Substitutions in a minibinder against a Lactobacillales eL8/eL30/eS12/Gadd45 domain protein

The target is a ribosomal protein eL8/eL30/eS12/Gadd45 domain-containing protein from Lactobacillales.

Target sequence: MEQSKKQLNLLGIATRARKLISGEELTIKAIQRHEAKLVIVATDCSDNTKEKLLNKCTYYKVPFDSSFTSDEISIAIGKSRSICAFTEKGFADSYLKLKGTNNMR

Starting binder sequence: SLLELIKEWMRAFRRDPDSPRARELAREVREELRRREGSPEGRIARMVLAIMDAADRHAAEGESVDLFLEQILDITEYLMEIVRRERRAQ

Every structure and outcome described here is a computed prediction, not a measurement.

The first trial makes the substitution R43S in helix 3 of the binder, where the arginine lies against target K89 and G90 and forms a salt bridge with target D93. Following R43S, predicted binding is greatly enhanced. The serine keeps only the K89 contact, and binder R46 settles against target E88. Fitting a long side chain here may cost more than the salt bridge returns. This variant becomes the baseline, the best design so far, on which new trials are built and judged.

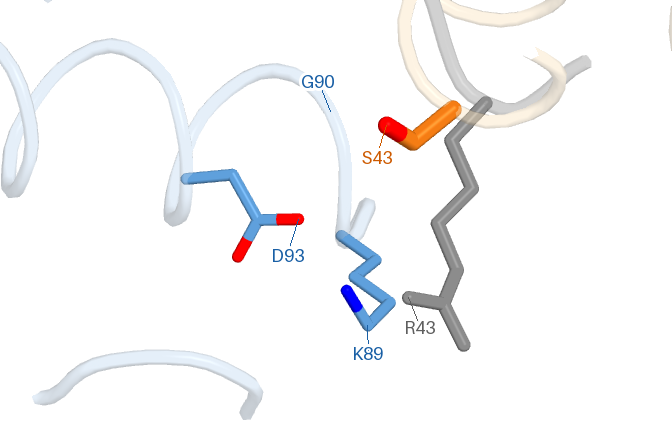
R43S beside target K89, G90 and D93, with the old side chain in gray, the new one in orange and target residues in blue. Dashes in these pictures mark polar contacts in a single prediction; some don't hold up in repeat predictions, and the text doesn't count them.

Trial 2 makes Y78R in helix 4, where the tyrosine rests against target K97. Relative to the baseline, Y78R does not appreciably alter the predicted association. The arginine adds a hydrogen bond to target S94 but brings its positive charge near K97, and the two effects may cancel. The baseline keeps Y78.

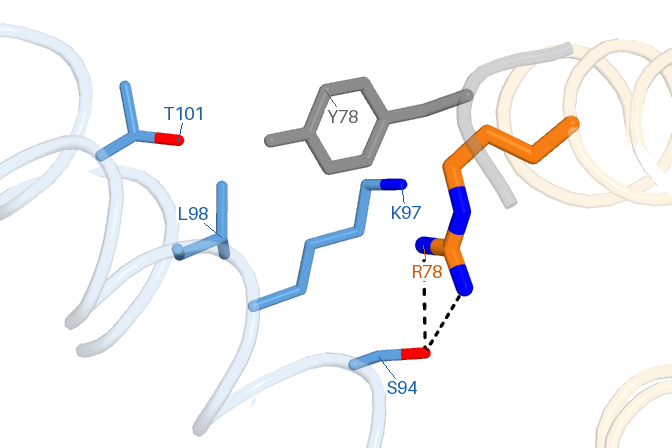
Y78R with target S94, K97, L98 and T101.

Trial 3 replaces the same tyrosine, next to target K97, with Y78W. As long as Y78W is included, the binder is expected to underperform the baseline. The tryptophan reaches target D93 and S94 as well as K97, so lost contact does not explain the result. The larger ring may fit awkwardly, and it is not kept.

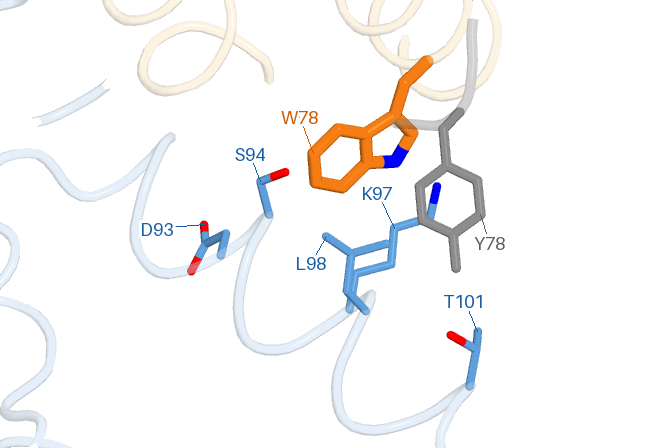
Y78W with target D93, S94, K97, L98 and T101.

Trial 4 makes M47Y in helix 3, where the methionine nestles against target G90, F91 and S94. The prediction marks M47Y as strongly affinity-reducing. The variant cannot be placed reliably on the target, so its contacts are unknown. A rigid ring with a polar tip probably suits this space much less than a flexible, nonpolar chain does. M47 stays.

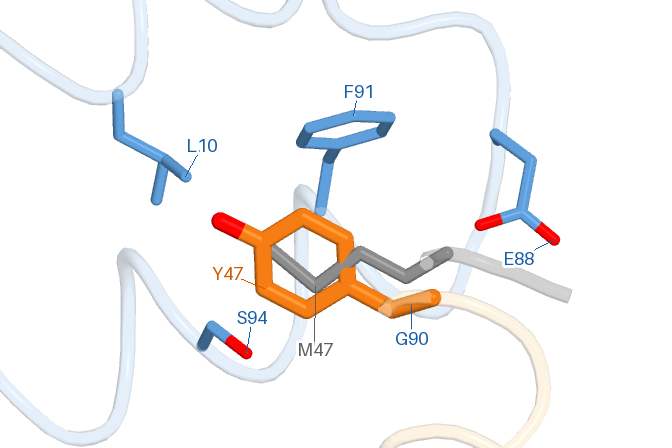
M47Y with target L10, E88, G90, F91 and S94.

Trial 5 tries M47F at the same site by target G90, F91 and S94. With M47F on the binder, modelled binding is down against the baseline. The phenylalanine meets target L10 and F91 but leaves G90 and S94. Among other shifts, binder D74 gains a salt bridge with target K6, while binder A50 loses target K19. The penalty is milder than for tyrosine, suggesting that both the ring and the hydroxyl carry a cost. M47F is dropped.

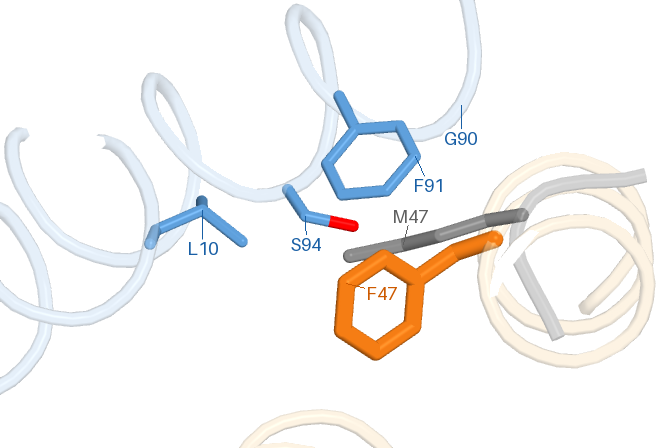
M47F with target L10, G90, F91 and S94.

Trial 6 combines S43E and I82E. The serine touches target K89, while the isoleucine, in helix 4, has no consistent partner. The variant's predicted grip on the target loosens sharply. Binder E82 forms a salt bridge with target K97, but E43, still against K89, sits close to the negative charge of target D93. Repulsion there is a plausible cause, though the two effects cannot be separated. Neither substitution is kept.

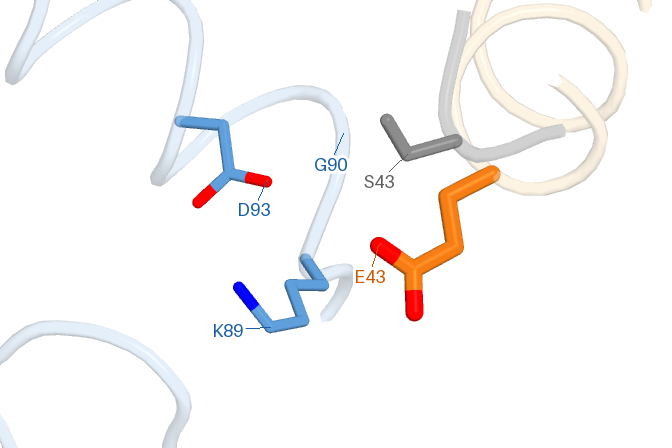
S43E with target K89, G90 and D93.

Trial 7 pairs S43T with R57Q, both in helix 3. The serine contacts target K89, and the arginine hydrogen-bonds to the backbone of target R16 while lying against target R18 despite their like charges. Following these substitutions, predicted binding is reduced. The binder shifts, with T43 moving to target D93 and S94, and Q57 losing the backbone bond and only grazing R18. A new salt bridge from binder E61 to target R18 apparently does not compensate. Either the branched threonine or the lost bond could be responsible, and the baseline stands.

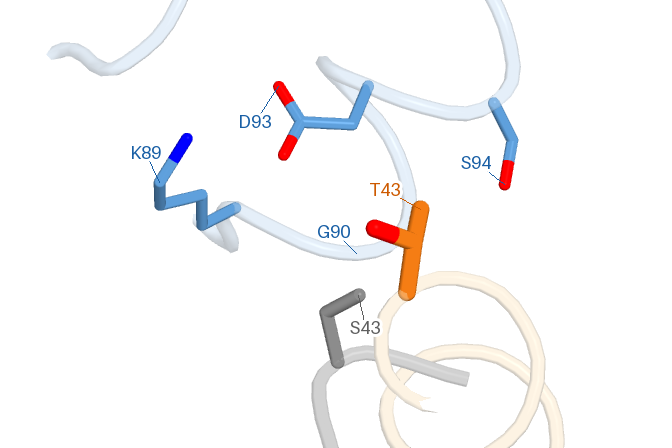
S43T with target K89, G90, D93 and S94.

Trial 8 makes A54E in helix 3, where the alanine sits against target A17. Relative to the baseline, A54E greatly weakens the modelled association. The glutamate leaves A17 and forms a salt bridge with target R16, while binder A50 and I51 lose target K19 and F91, respectively. A methyl group likely permits a close approach that a larger, charged group prevents. A54 is retained.

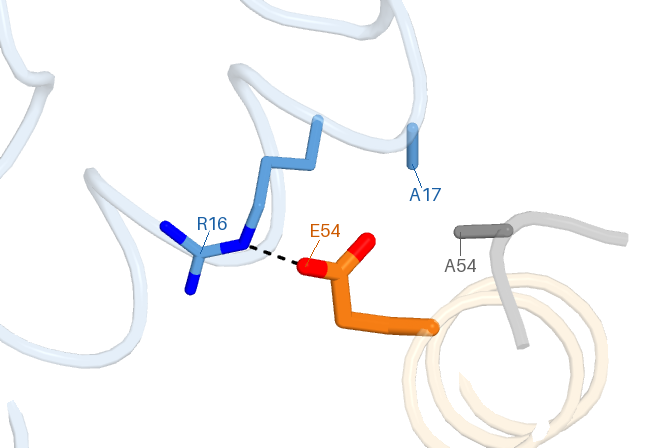
A54E with target R16 and A17.

Trial 9 makes M47E, replacing the methionine that meets target G90, F91 and S94. As long as M47E is included, the binder is predicted to fall far short of the baseline. No dependable bound arrangement emerges. Burying a carboxylate beside F91 would mean stripping away its water with little in return, which is a likely explanation. The substitution is set aside.

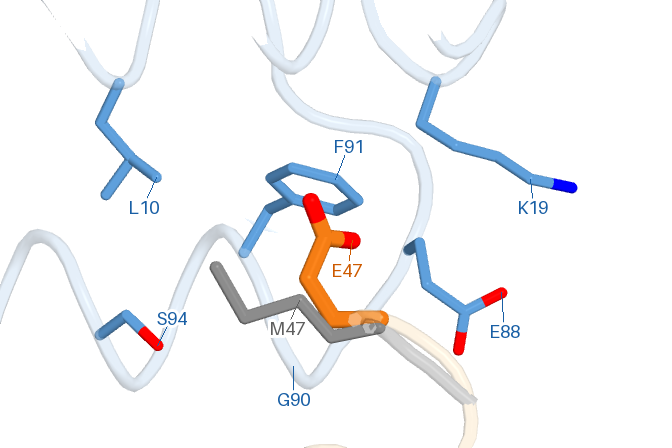
M47E overlaid on the baseline's pose, with target L10, K19, E88, G90, F91 and S94.

Trial 10 combines R57T and H58Y in helix 3. The arginine bonds to the backbone of target R16 and contacts target R18, and the histidine leans on R16. The pair is classed as roughly affinity-neutral in the prediction. In a shifted pose, T57 hardly reaches R18, and Y58 now supplies a hydrogen bond to the R16 backbone. The salt bridge from binder R46 to target E88 goes, and one from binder D74 to target K6 appears. These exchanges may balance, and the baseline is unchanged.

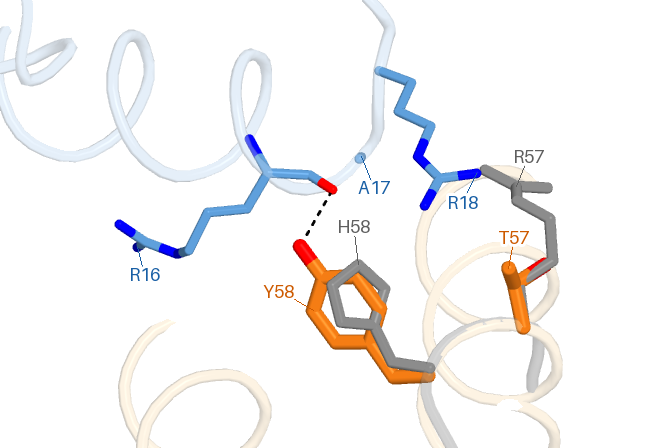
R57T and H58Y with target R16, A17 and R18, the old binder superimposed on the new pose.

Trial 11 makes I75L and Y78F in helix 4, where the isoleucine just brushes target S94 and the tyrosine contacts target K97. With both on the binder, computed binding is far down against the baseline. The new side chains touch the same residues as the old ones, so the contacts do not explain the drop or show which substitution matters. Neither is carried forward.

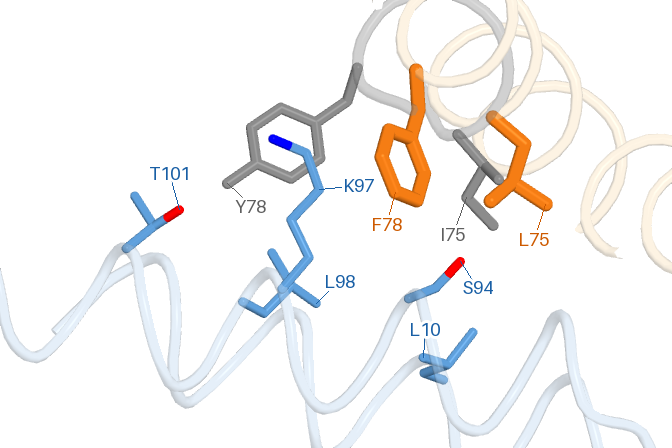
Y78F and I75L with target L10, S94, K97, L98 and T101.

Trial 12 makes H58M, replacing the histidine that lies against target R16. The predicted grip of the H58M variant tightens greatly. The methionine itself has no steady target contact in this model. Elsewhere, binder S43 meets target D93, binder I72 meets target I13, and binder D74 forms a salt bridge with target K6, although binder M47 leaves target S94. The benefit may be indirect, through the way the helices sit on the target, but similar contacts appear in earlier variants without a gain. H58M joins R43S in the baseline.

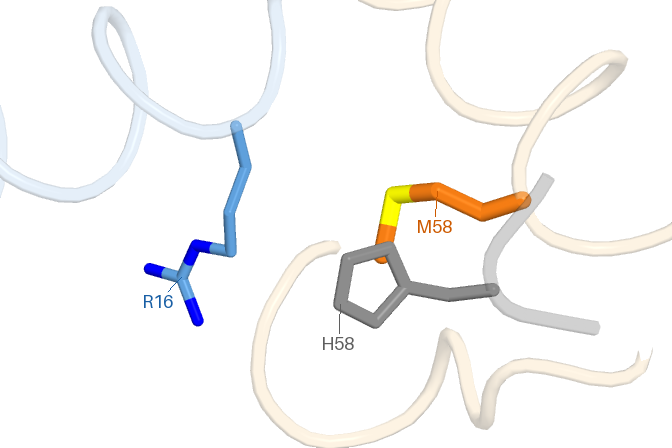
H58M with target R16.

Trial 13 combines I51A in helix 3 with I72L in helix 4. Both isoleucines contact target I13, and I51 also touches target F91. Following the two substitutions, predicted binding is enhanced. L72 stays against I13 while A51 scarcely reaches it, and binder S43 and M47 gain target G90 and L10, respectively. Less crowding around I13 may let the surfaces fit more closely, though neither substitution can be credited alone. Both enter the baseline.

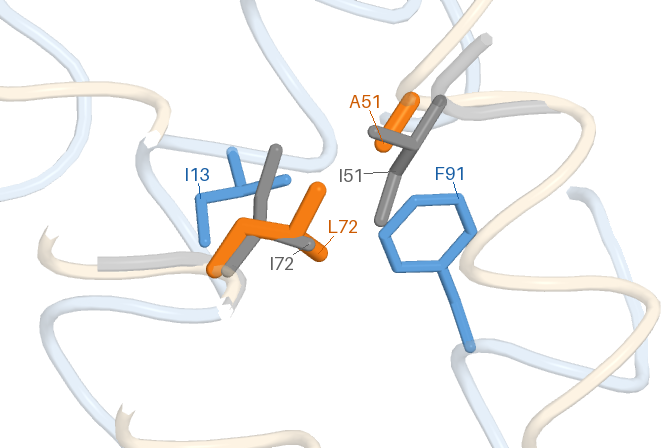
I51A and I72L with target I13 and F91.

Trial 14 makes I82T in helix 4, where the isoleucine now contacts target K97 and T101. Relative to the baseline, I82T leaves the predicted association about the same. The threonine keeps K97 and gives up T101, which suggests that the latter contact contributes little. The baseline retains I82.

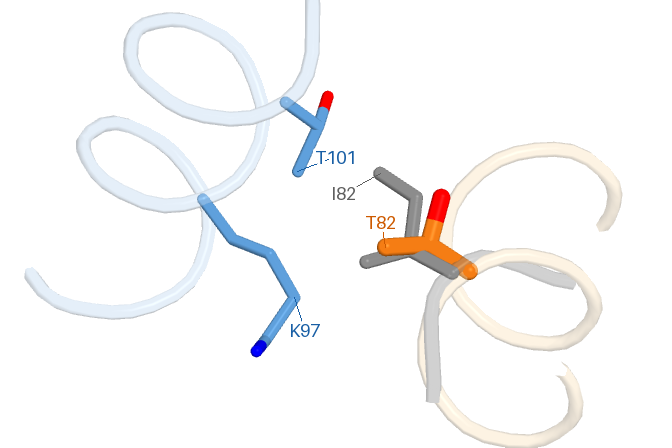
I82T with target K97 and T101.

Trial 15 makes R46V in helix 3, where the arginine forms a salt bridge with target E88. As long as R46V is included, the binder is expected to track the baseline closely. The valine rests against target E88 and G90. That packing may offset the lost charge pair, or the pair may be worth little in competition with water. R46 stays.

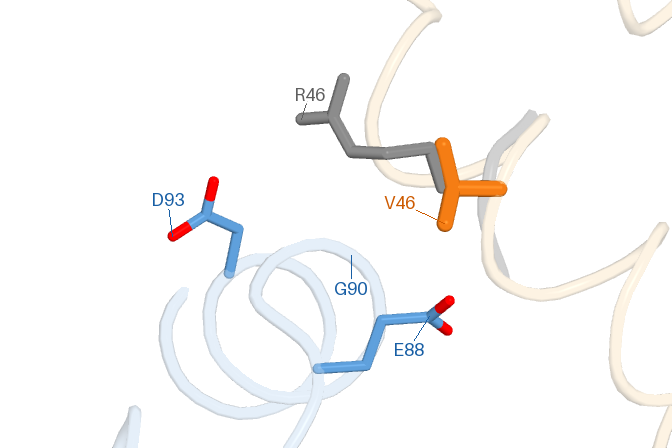
R46V with target E88, G90 and D93.

Trial 16 pairs A54D in helix 3 with Q71M in helix 4. The alanine contacts target A17, and the glutamine contacts target N9. The prediction marks the pair as strongly affinity-reducing. Both contacts persist and M71 adds target I13, but binder S43 loses target G90 and its hydrogen bond to D93, and binder R46 loses its salt bridge with target E88. Given the result for A54E, the aspartate is the likelier cause, although Q71M is not tested alone. Both are dropped.

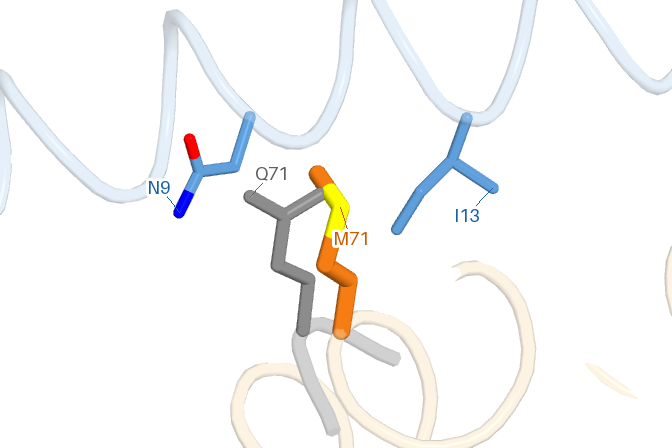
Q71M with target N9 and I13.

Trial 17 makes L79N in helix 4, where the leucine lies against target S94, K97 and L98. With L79N on the binder, modelled binding is about level with the baseline. The asparagine keeps K97, loses L98 and hydrogen-bonds to the backbone of S94, perhaps trading nonpolar contact for a polar one of similar value. L79 is retained.

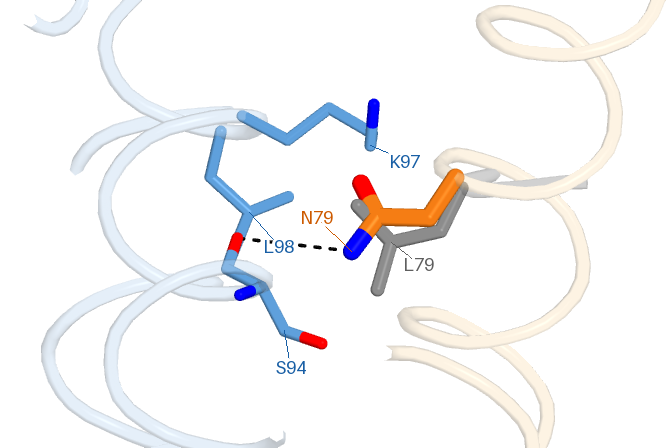
L79N with target S94, K97 and L98.

Trial 18 makes L72N in helix 4, where the leucine presses against target I13. The predicted grip of the L72N variant loosens. The asparagine makes only glancing contact with I13 and, unlike N79, gains no hydrogen bond to the target. Loss of hydrophobic packing is the likely reason, and L72 stays.

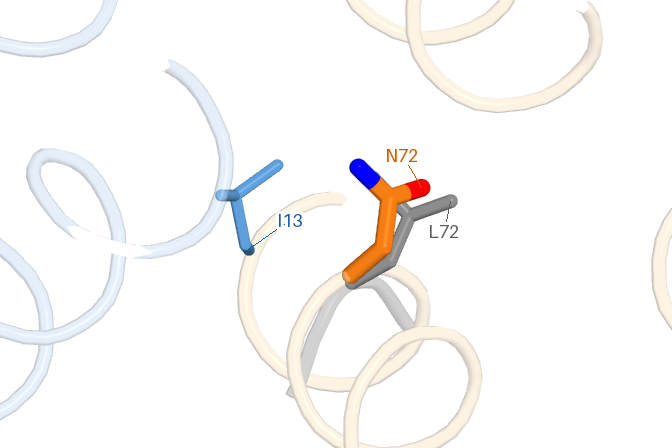
L72N with target I13.

The best design overall is the variant from trial 13, which carries R43S, I51A, H58M and I72L. It is predicted to bind far better than the starting design, and its interface is modelled with confidence.

Final binder sequence: SLLELIKEWMRAFRRDPDSPRARELAREVREELRRREGSPEGSIARMVLAAMDAADRMAAEGESVDLFLEQLLDITEYLMEIVRRERRAQ

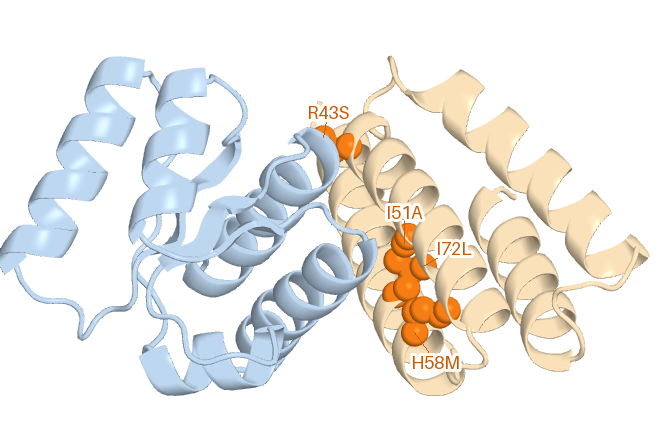
The whole final complex, with the target in pale blue, the binder in pale orange and side chains that differ from the start as orange spheres.

The predictions favor a binder whose helices 3 and 4 cover target L10, I13, A17 and F91 with closely fitting nonpolar side chains. That means flexible methionine at binder position 47, alanine at 54, and a hydrophobic residue at 72, with leucine there favored in combination with alanine at 51. Small serine is preferred at 43, beside target G90 and D93, and methionine is preferred to histidine at 58, where it touches target R16 in the final model. Binder A50, F68 and I75 add packing, and R57 bonds to the backbone of target R16. Binder E63, D74 and E86 form salt bridges with target R16, K6 and K97, respectively, though none of these supporting residues is tested alone.

Binder positions 46, 79 and 82 look more tolerant, accepting valine, asparagine and threonine, respectively, and position 78 does about as well with arginine as with tyrosine. The predictions disfavor aromatic or acidic residues at 47, acids at 54, arginine at 43, asparagine at 72 and tryptophan at 78, along with the pairs S43E with I82E, S43T with R57Q, and I75L with Y78F. At positions 43 and 54 in particular, they favor a small side chain over a longer one that offers a salt bridge.